Fitting a nanobody to a thioredoxin-like protein from Sulfurospirillum

This site poses a problem of mixed chemistry. Its largely helical surface sets methionine and leucine among acidic and basic side chains, so a binder must cover greasy atoms while leaving nearby charges with partners or water. The target is a thioredoxin-like fold domain-containing protein from an unclassified Sulfurospirillum, and the binder is a nanobody. All structures and effects on binding here are computed, and none has been tested by experiment.

Target sequence: MYVLKLFLRVAFVFFISSHTVFAQNYELKCVAEKALKEKKLLLISVVSENCYFCKKMDKDVFSNKRVIKKIHKQYERIAIIAGVESIPNFLHVEAYPTNFLIDPKTFNIIDEYVGYIGAKDFLELLDMVYKLEMSHKNVEND

Starting nanobody: QVQLQESGGGLVQAGGSLRLSCAASGSIDDSDLMGWYRQAPGKQREFVAISSSRLKRYAGSVKGRFTISRDNAKNTVYLQMNSLEPEDTAVYYCNVWTDDDQYWGQGTQVTVSA

A model of the two together, with the target as the first chain:
């Protein structure tokens, strides 16, 4: 919720929705630059308030010790609460939760998971996507 | 340390089939990735297929024709190659990807004649 608190402070100063969108885009770019420096990808979780499957994923997956360790090693994660925060325009969300794996350089969506996924499957998806994506980049940069 | 031994390559006519095998020695975990890459003459090594304990991914050029499978009890990964085309001609490399390291086999030649 730290991203929401920052945006609320900025919105309070200016009172316009366009300024709120600018502040949110700046925060996303800062997190993306951190991910690039640390050779990580972006994980954007889009959730809503009073979402049963969002809470179930928090309990089963995002508090799982192995998933936390994998995310910390391979990803920078942002959680966005729809209806409270603006969803970046390049993300098309029809259901909650939706988890996006994103290239921090281009903001291309590498993969998208709509709905609940259990911890074991999510762990393997994160690892497979990271390793395939990073090996492709290493070949191109050489 | 992981050592990889490939087998099953050879010469086949277009439209034919081959099955590659790769046995891994050493410590392999269910979460480690096992897969196949290939390198044609004068080209860079390219991804073909990869498997975890639960998930599989394929390069677009082989999807629907190639099937990866895995026998975790034998630490062996297979690549069933059907409807082979001359463009599939390459050295095929077995790959194991752990959290810390990537291991490669010596490669097995697959040649598809028109």
């Amino acid at each position: 919720m730290y991203v929401l608190k920052l945006f609320l402070r900025v919105a309070f100063v200016f009172f316009i929705s366009s300024h709120t969108v600018f502040a949110q885009n700046y925060e996303l770019k800062c997190v993306a630059e951190k991910a690039l420096k640390e050779k990580k990808l972006l994980l954007i979780s889009v959730v809503s308030e009073n979402c049963y499957f969002c809470k179930k994923m928090d309990k089963d997956v995002f508090s799982n010790k192995r998933v936390i360790k994998k995310i910390h090693k391979q990803y920078e994660r942002i959680a966005i609460i729809a209806g409270v925060e603006s969803i970046p325009n390049f993300l098309h969300v029809e259901a909650y939760p939706t988890n996006f794996l994103i290239d921090p350089k281009t903001f291309n969506i590498i993969d998208e998971y709509v709905g609940y996924i259990g911890a074991k499957d999510f762990l393997e998806l994160l690892d497979m996507v990271y390793k395939l994506e990073m090996s492709h980049k290493n070949v191109e940069n050489d | 340390q992981v050592q990889l031994q490939e087998s099953g390559g050879g010469l086949v006519q277009a439209g034919g089939s081959l099955r590659l095998s790769c046995a891994a020695s050493g410590s392999i975990d269910d979460s480690d990735l096992m897969g196949w890459y290939r390198q044609a003459p004068g080209k860079q090594r390219e991804f073909v297929a990869i498997s975890s304990s639960r998930l599989k991914r394929y390069a677009g050029s082989v999807k629907g024709r190639f099937t990866i499978s895995r026998d975790n009890a034998k630490n062996t990964v297979y690549l069933q190659m059907n409807s082979l085309e001359p463009e599939d001609t390459a050295v095929y490399y077995c790959n194991v990807w752990t959290d810390d390291d990537q291991y490669w086999g010596q490669g097995t030649q697959v040649t598809v004649s028109a």

Numbering runs sequentially along each chain, without an antibody scheme. In the starting model, the binder's CDR2 loop lies against target Glu124 and Met128, its framework Phe47 rests on target Leu132, and its CDR3 meets target Lys131. Each candidate makes one or more swaps in the parent sequence, meaning the best design so far.

Candidate 1. Here is the call for S31Y, L33D and R54Y: predicted binding is sharply down. In the parent, binder Ser31 grazes target Arg66 and Asp127, Leu33 lies against target Met128 and Lys131, and Arg54 forms a salt bridge with target Asp121. The candidate has no reliable pose. Putting a charge beside methionine and removing that bridge are both plausible costs, but they cannot be separated.

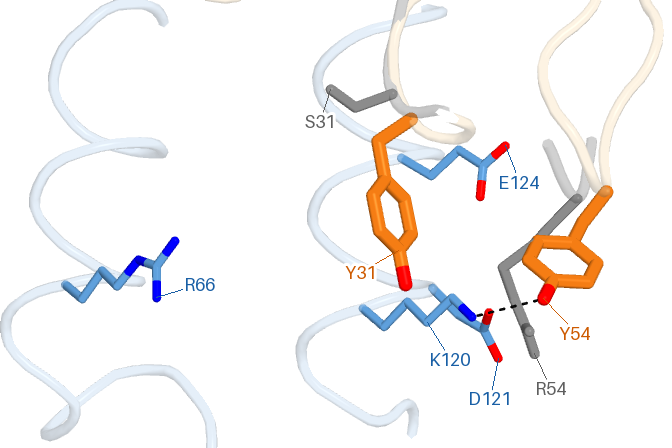
R54Y and S31Y near target Arg66, Lys120, Asp121 and Glu124, with old side chains gray, new ones orange and target residues blue. The close-ups each come from a single predicted structure, whose polar contacts are dashed; the text follows the consensus of the predictions, so the two can differ.

Candidate 2. S52H appears to have little effect on predicted binding. In CDR2, Ser52 hydrogen-bonds to target Glu124, whereas histidine bonds to target Asp127 and touches Glu124 and Met128. The pose shifts, adding CDR3 contacts but costing binder Ser53 and Arg54 their hydrogen bonds to Glu124. Gains and losses seem to cancel.

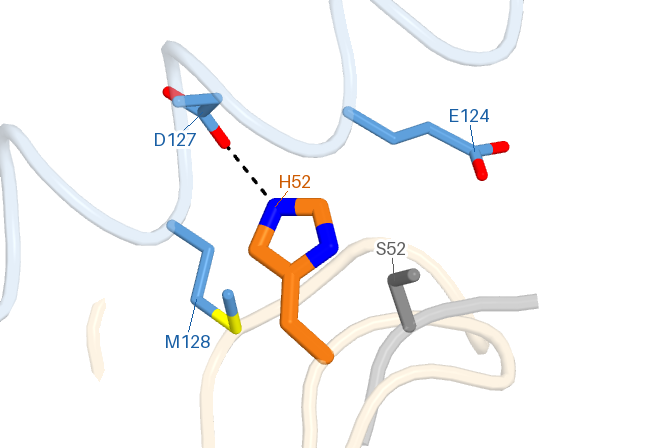
S52H beside target Glu124, Asp127 and Met128.

Candidate 3. Applied to the parent sequence, S51R is binding-neutral in the model. Serine and arginine alike only brush target Met128. Contacts elsewhere rearrange, but the new charge finds no partner on the target.

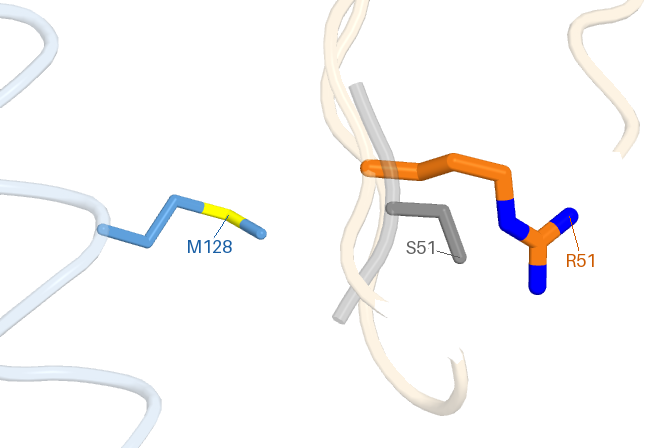
S51R near target Met128.

Candidate 4. On the matter of S52I, predicted binding suffers badly. Isoleucine cannot make serine's hydrogen bond to target Glu124, and no dependable pose emerges. Since histidine is tolerated, size alone is an unlikely cause. A greasy, beta-branched side chain may fit poorly beside the target's carboxylates.

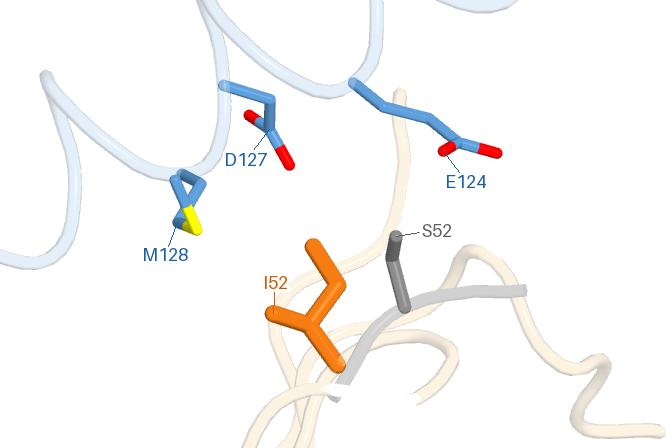
S52I with target Glu124, Asp127 and Met128.

Candidate 5. The call for I50H, L55V and R57A is that modelled binding falls steeply. These CDR2 residues all cover target Met128 in the parent, and Arg57 also pairs with target Asp111. The swaps make that cover smaller or more polar and remove the charge, which together may explain why the model cannot place the binder with confidence.

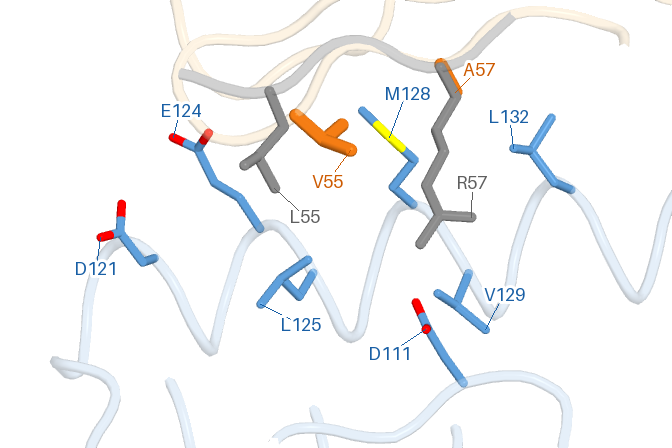
L55V and R57A laid onto the parent's pose, near target Asp111, Leu125, Met128 and Leu132.

Candidate 6. S52K, R54K and R57F together appear to impair predicted binding severely, leaving the pose uncertain. Phenylalanine cannot replace binder Arg57 in its salt bridge to target Asp111. Lysine keeps the charge at 54 but is much longer than serine at 52. No single swap can be blamed.

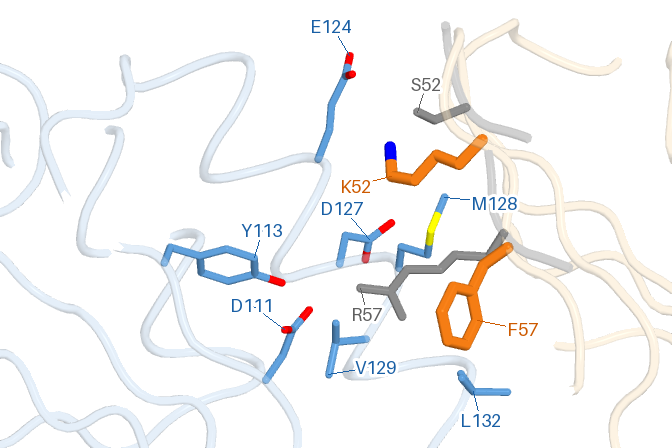
S52K and R57F near target Asp111, Glu124, Met128 and Leu132.

Candidate 7. Applied to the parent, S51L is computed to be neutral. Serine's faint touch on target Met128 gives way to no persistent contact. With arginine also tolerated, binder position 51 seems to contribute little to the interface.

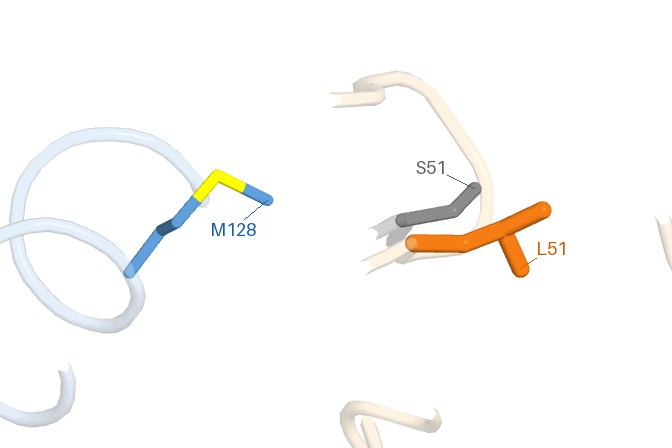
S51L near target Met128.

Candidate 8. As for S52V, S53Y and T98S, predicted binding suffers heavily, with no trustworthy pose. The swaps replace the binder serines that hydrogen-bond to target Glu124 and trim CDR3 Thr98, which has a backbone hydrogen bond with target Lys131. Valine is beta-branched like isoleucine, making position 52 a suspect, though an unproven one.

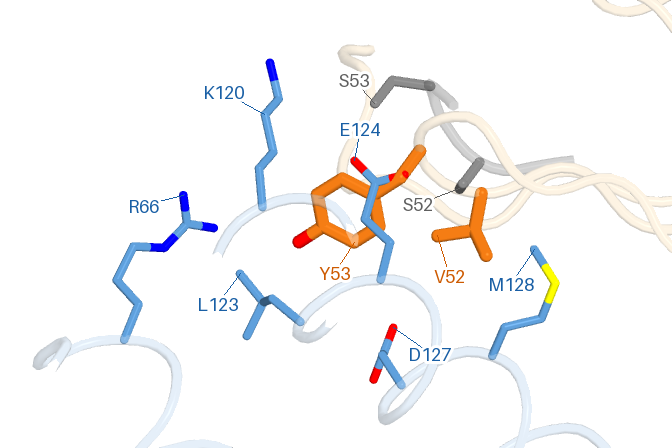
S53Y and S52V laid onto the parent's pose, near target Lys120, Glu124 and Asp127.

Candidate 9. Here is the call for L55F: predicted binding is up. Binder Leu55 sits against target Glu124, Leu125 and Met128, and phenylalanine keeps these contacts while reaching Asp121. The broader ring probably covers this stretch of helix more fully. Binder Asp100 also gains a salt bridge to target Lys73. This candidate becomes the parent sequence.

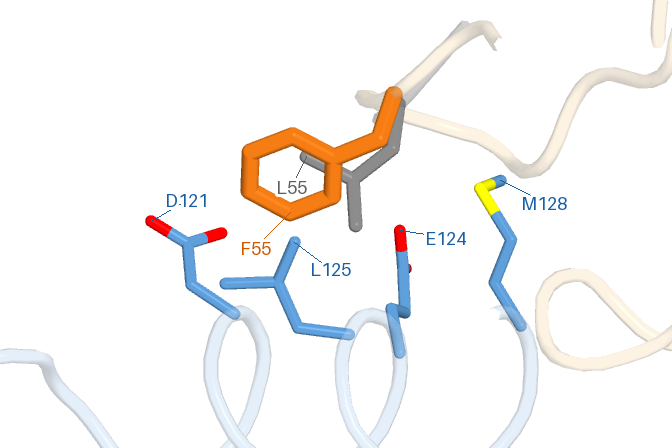
L55F against target Asp121, Glu124, Leu125 and Met128.

Candidate 10. F55R, W97E and T98S appear to weaken predicted binding greatly. Charges replace both the Phe55 ring and CDR3 Trp97, which lies along target Lys131 and Ser135. No convincing pose results. Although the target offers opposite charges nearby, these may not repay the lost aromatic packing.

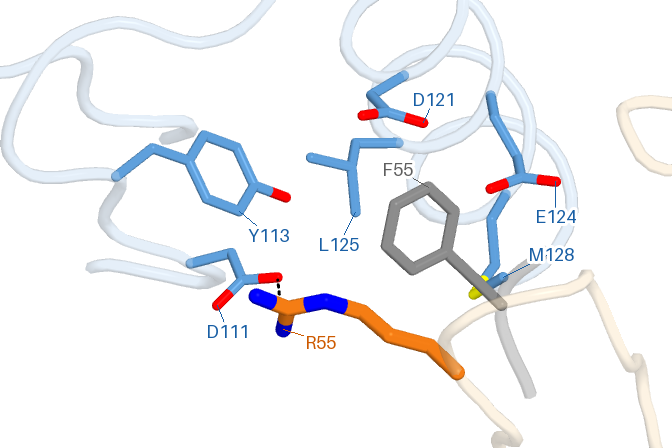
F55R near target Asp121, Glu124, Leu125 and Met128.

Candidate 11. Applied together, S53D, F55G and R57T strongly disfavor binding in the model, and the pose is unresolved. Glycine removes the ring over target Leu125 and Met128, threonine gives up the bridge to target Asp111, and aspartate replaces a serine bonded to target Glu124. Their individual effects are unknown.

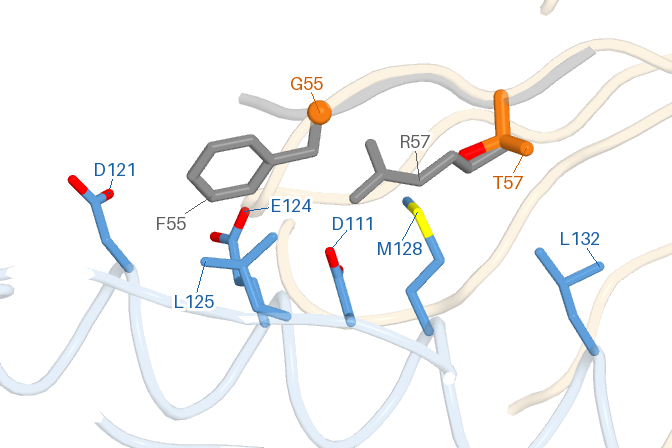
R57T and F55G laid onto the parent's pose, near target Asp111, Leu125, Met128 and Leu132.

Candidate 12. On the matter of S52G, F55L and W97I, predicted binding suffers. Gly52 loses serine's hydrogen bond to target Glu124, although binder residues 53 and 55 gain backbone bonds to it. Leu55 no longer reaches target Asp121, Ile97 misses target Ser135, and CDR3 loses its salt bridges to target Lys70 and Lys73. Undoing L55F probably contributes.

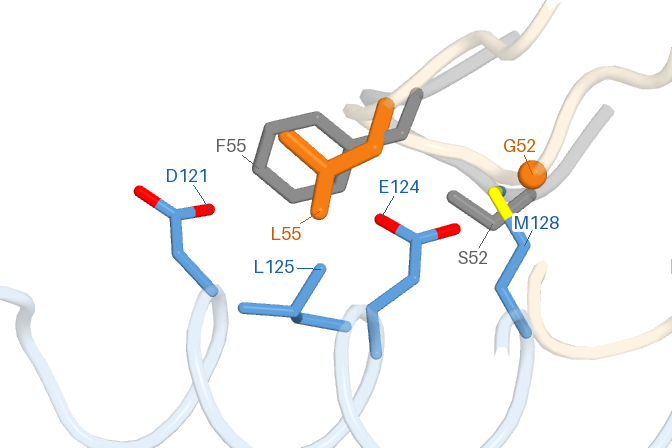
F55L and S52G with target Asp121, Glu124, Leu125 and Met128.

Candidate 13. The call for W97Y is that modelled binding is flat. Like tryptophan, tyrosine lies along target Lys131, and its hydroxyl can supply the new hydrogen bond to target Ser135. Either ring seems adequate against the lysine's hydrocarbon stem. The parent keeps Trp97.

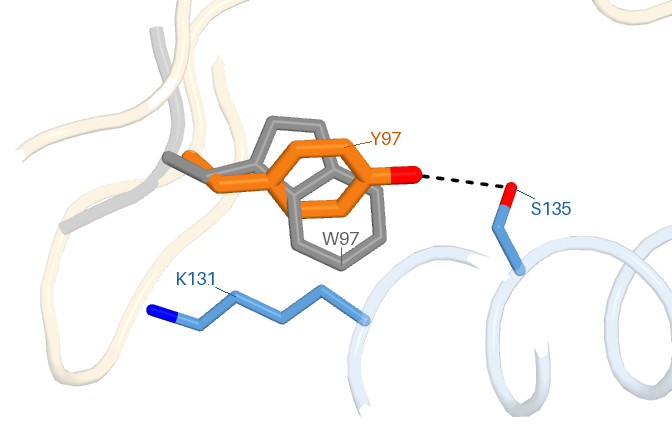
W97Y beside target Lys131 and Ser135.

Candidate 14. L33V, S52G and F55S appear to reduce predicted binding drastically. Binder Val33 still touches target Lys131 but loses Met128, which Gly52 only skims. Ser55 hydrogen-bonds to target Glu124 but gives up the ring's packing on Leu125 and Met128. New polar contacts seem a poor substitute for hydrophobic cover.

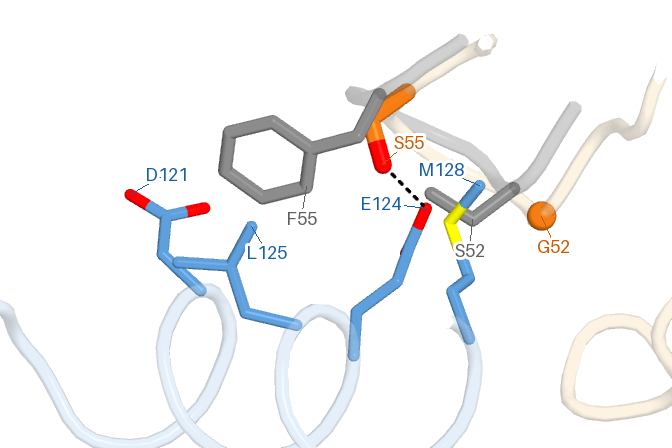
F55S and S52G near target Glu124, Leu125 and Met128.

Candidate 15. Applied to the parent, D100N is predicted to be binding-neutral. The CDR3 salt bridge to target Lys73 fades to a glancing contact. It may be worth little because water competes well for charges at an interface's edge.

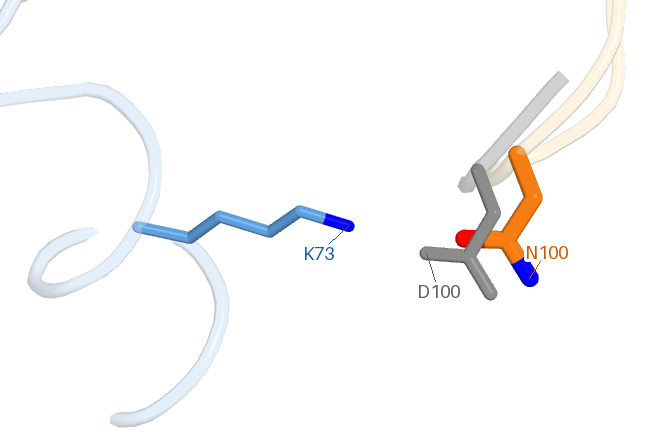
D100N near target Lys73.

Candidate 16. On the matter of S52G alone, predicted binding improves. Serine's hydrogen bond to target Glu124 goes, but binder Ser53 and Phe55 gain backbone bonds to that residue. Glycine may let CDR2 settle around the carboxylate. The losses in candidates 12 and 14 therefore probably come from the accompanying swaps. Gly52 joins Phe55 in the parent sequence.

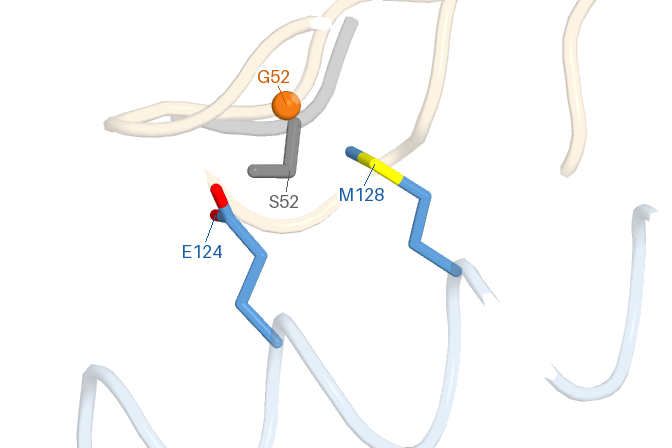
S52G beside target Glu124 and Met128.

Candidate 17. Here is the call for R57K: predicted binding is flat. Lysine preserves both the salt bridge to target Asp111 and the contacts with Met128 and Leu132. A long stem with a positive tip seems sufficient, and the parent keeps Arg57.

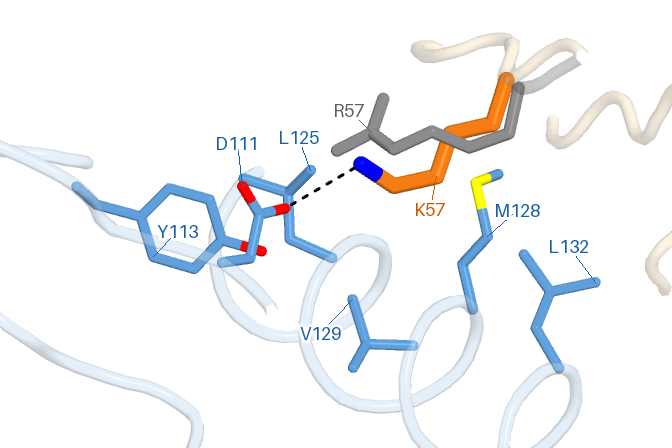
R57K with target Asp111, Met128 and Leu132.

Candidate 18. S31T, S53D and W97Y together appear to improve predicted binding. Binder Asp53 trades serine's side-chain bond to target Glu124 for a salt bridge to target Lys120, keeping the backbone bond, and binder Asp30 also pairs with Lys120. Thr31 just reaches target Arg66 and Asp127, while Tyr97 stays on target Lys131. The charge pairing is a plausible cause, but no candidate isolates it. All three swaps are kept.

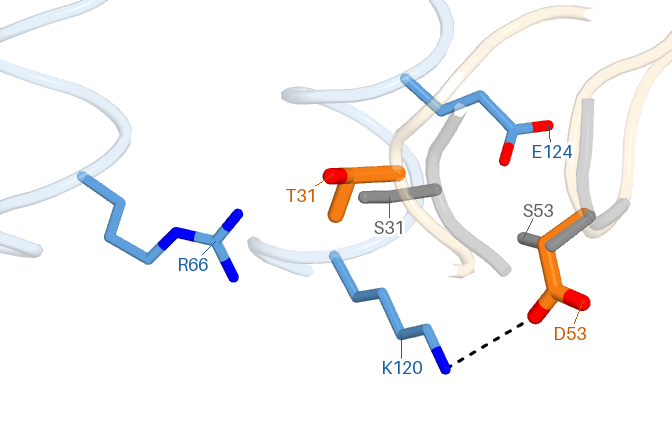
S53D and S31T near target Arg66, Lys120 and Glu124.

Candidate 18 is the best design overall. It carries S31T, S52G, S53D, L55F and W97Y, has a confidently modelled interface, and is predicted to bind far better than the starting nanobody.

Final nanobody: QVQLQESGGGLVQAGGSLRLSCAASGSIDDTDLMGWYRQAPGKQREFVAISGDRFKRYAGSVKGRFTISRDNAKNTVYLQMNSLEPEDTAVYYCNVYTDDDQYWGQGTQVTVSA

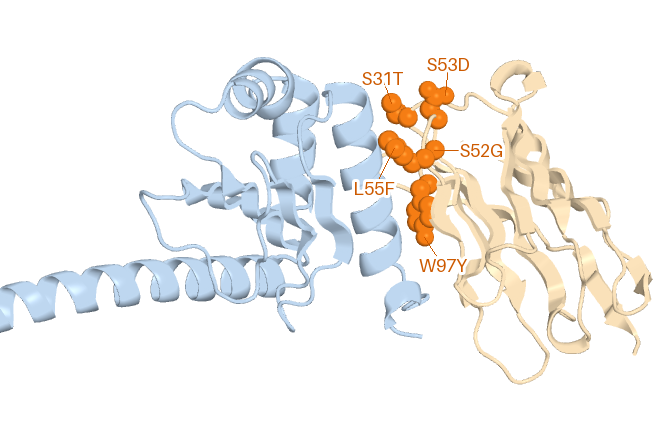
The final complex, with the target pale blue, the binder pale orange and side chains that differ from the start shown as orange spheres.

For this target, the predictions favor hydrophobic cover over Leu125, Met128 and Leu132, supplied by binder Leu33, Phe47, Ile50 and especially phenylalanine at 55. They favor glycine at binder position 52, with the CDR2 backbone hydrogen-bonding to target Glu124. Around this core, the best model pairs binder Arg54 with target Asp121, and binder Asp30 and Asp53 with target Lys120. Arginine or lysine serves at binder position 57, facing target Asp111, and tryptophan or tyrosine at 97, against target Lys131. Binder position 51 and the charge at 100 seem to matter little.

The predictions argue against isoleucine at binder position 52. Less certainly, since the evidence comes from combined swaps, they also discourage valine there, small or charged residues at 33 and 55, nonaromatic residues at 97, and removing the positive charge at 57.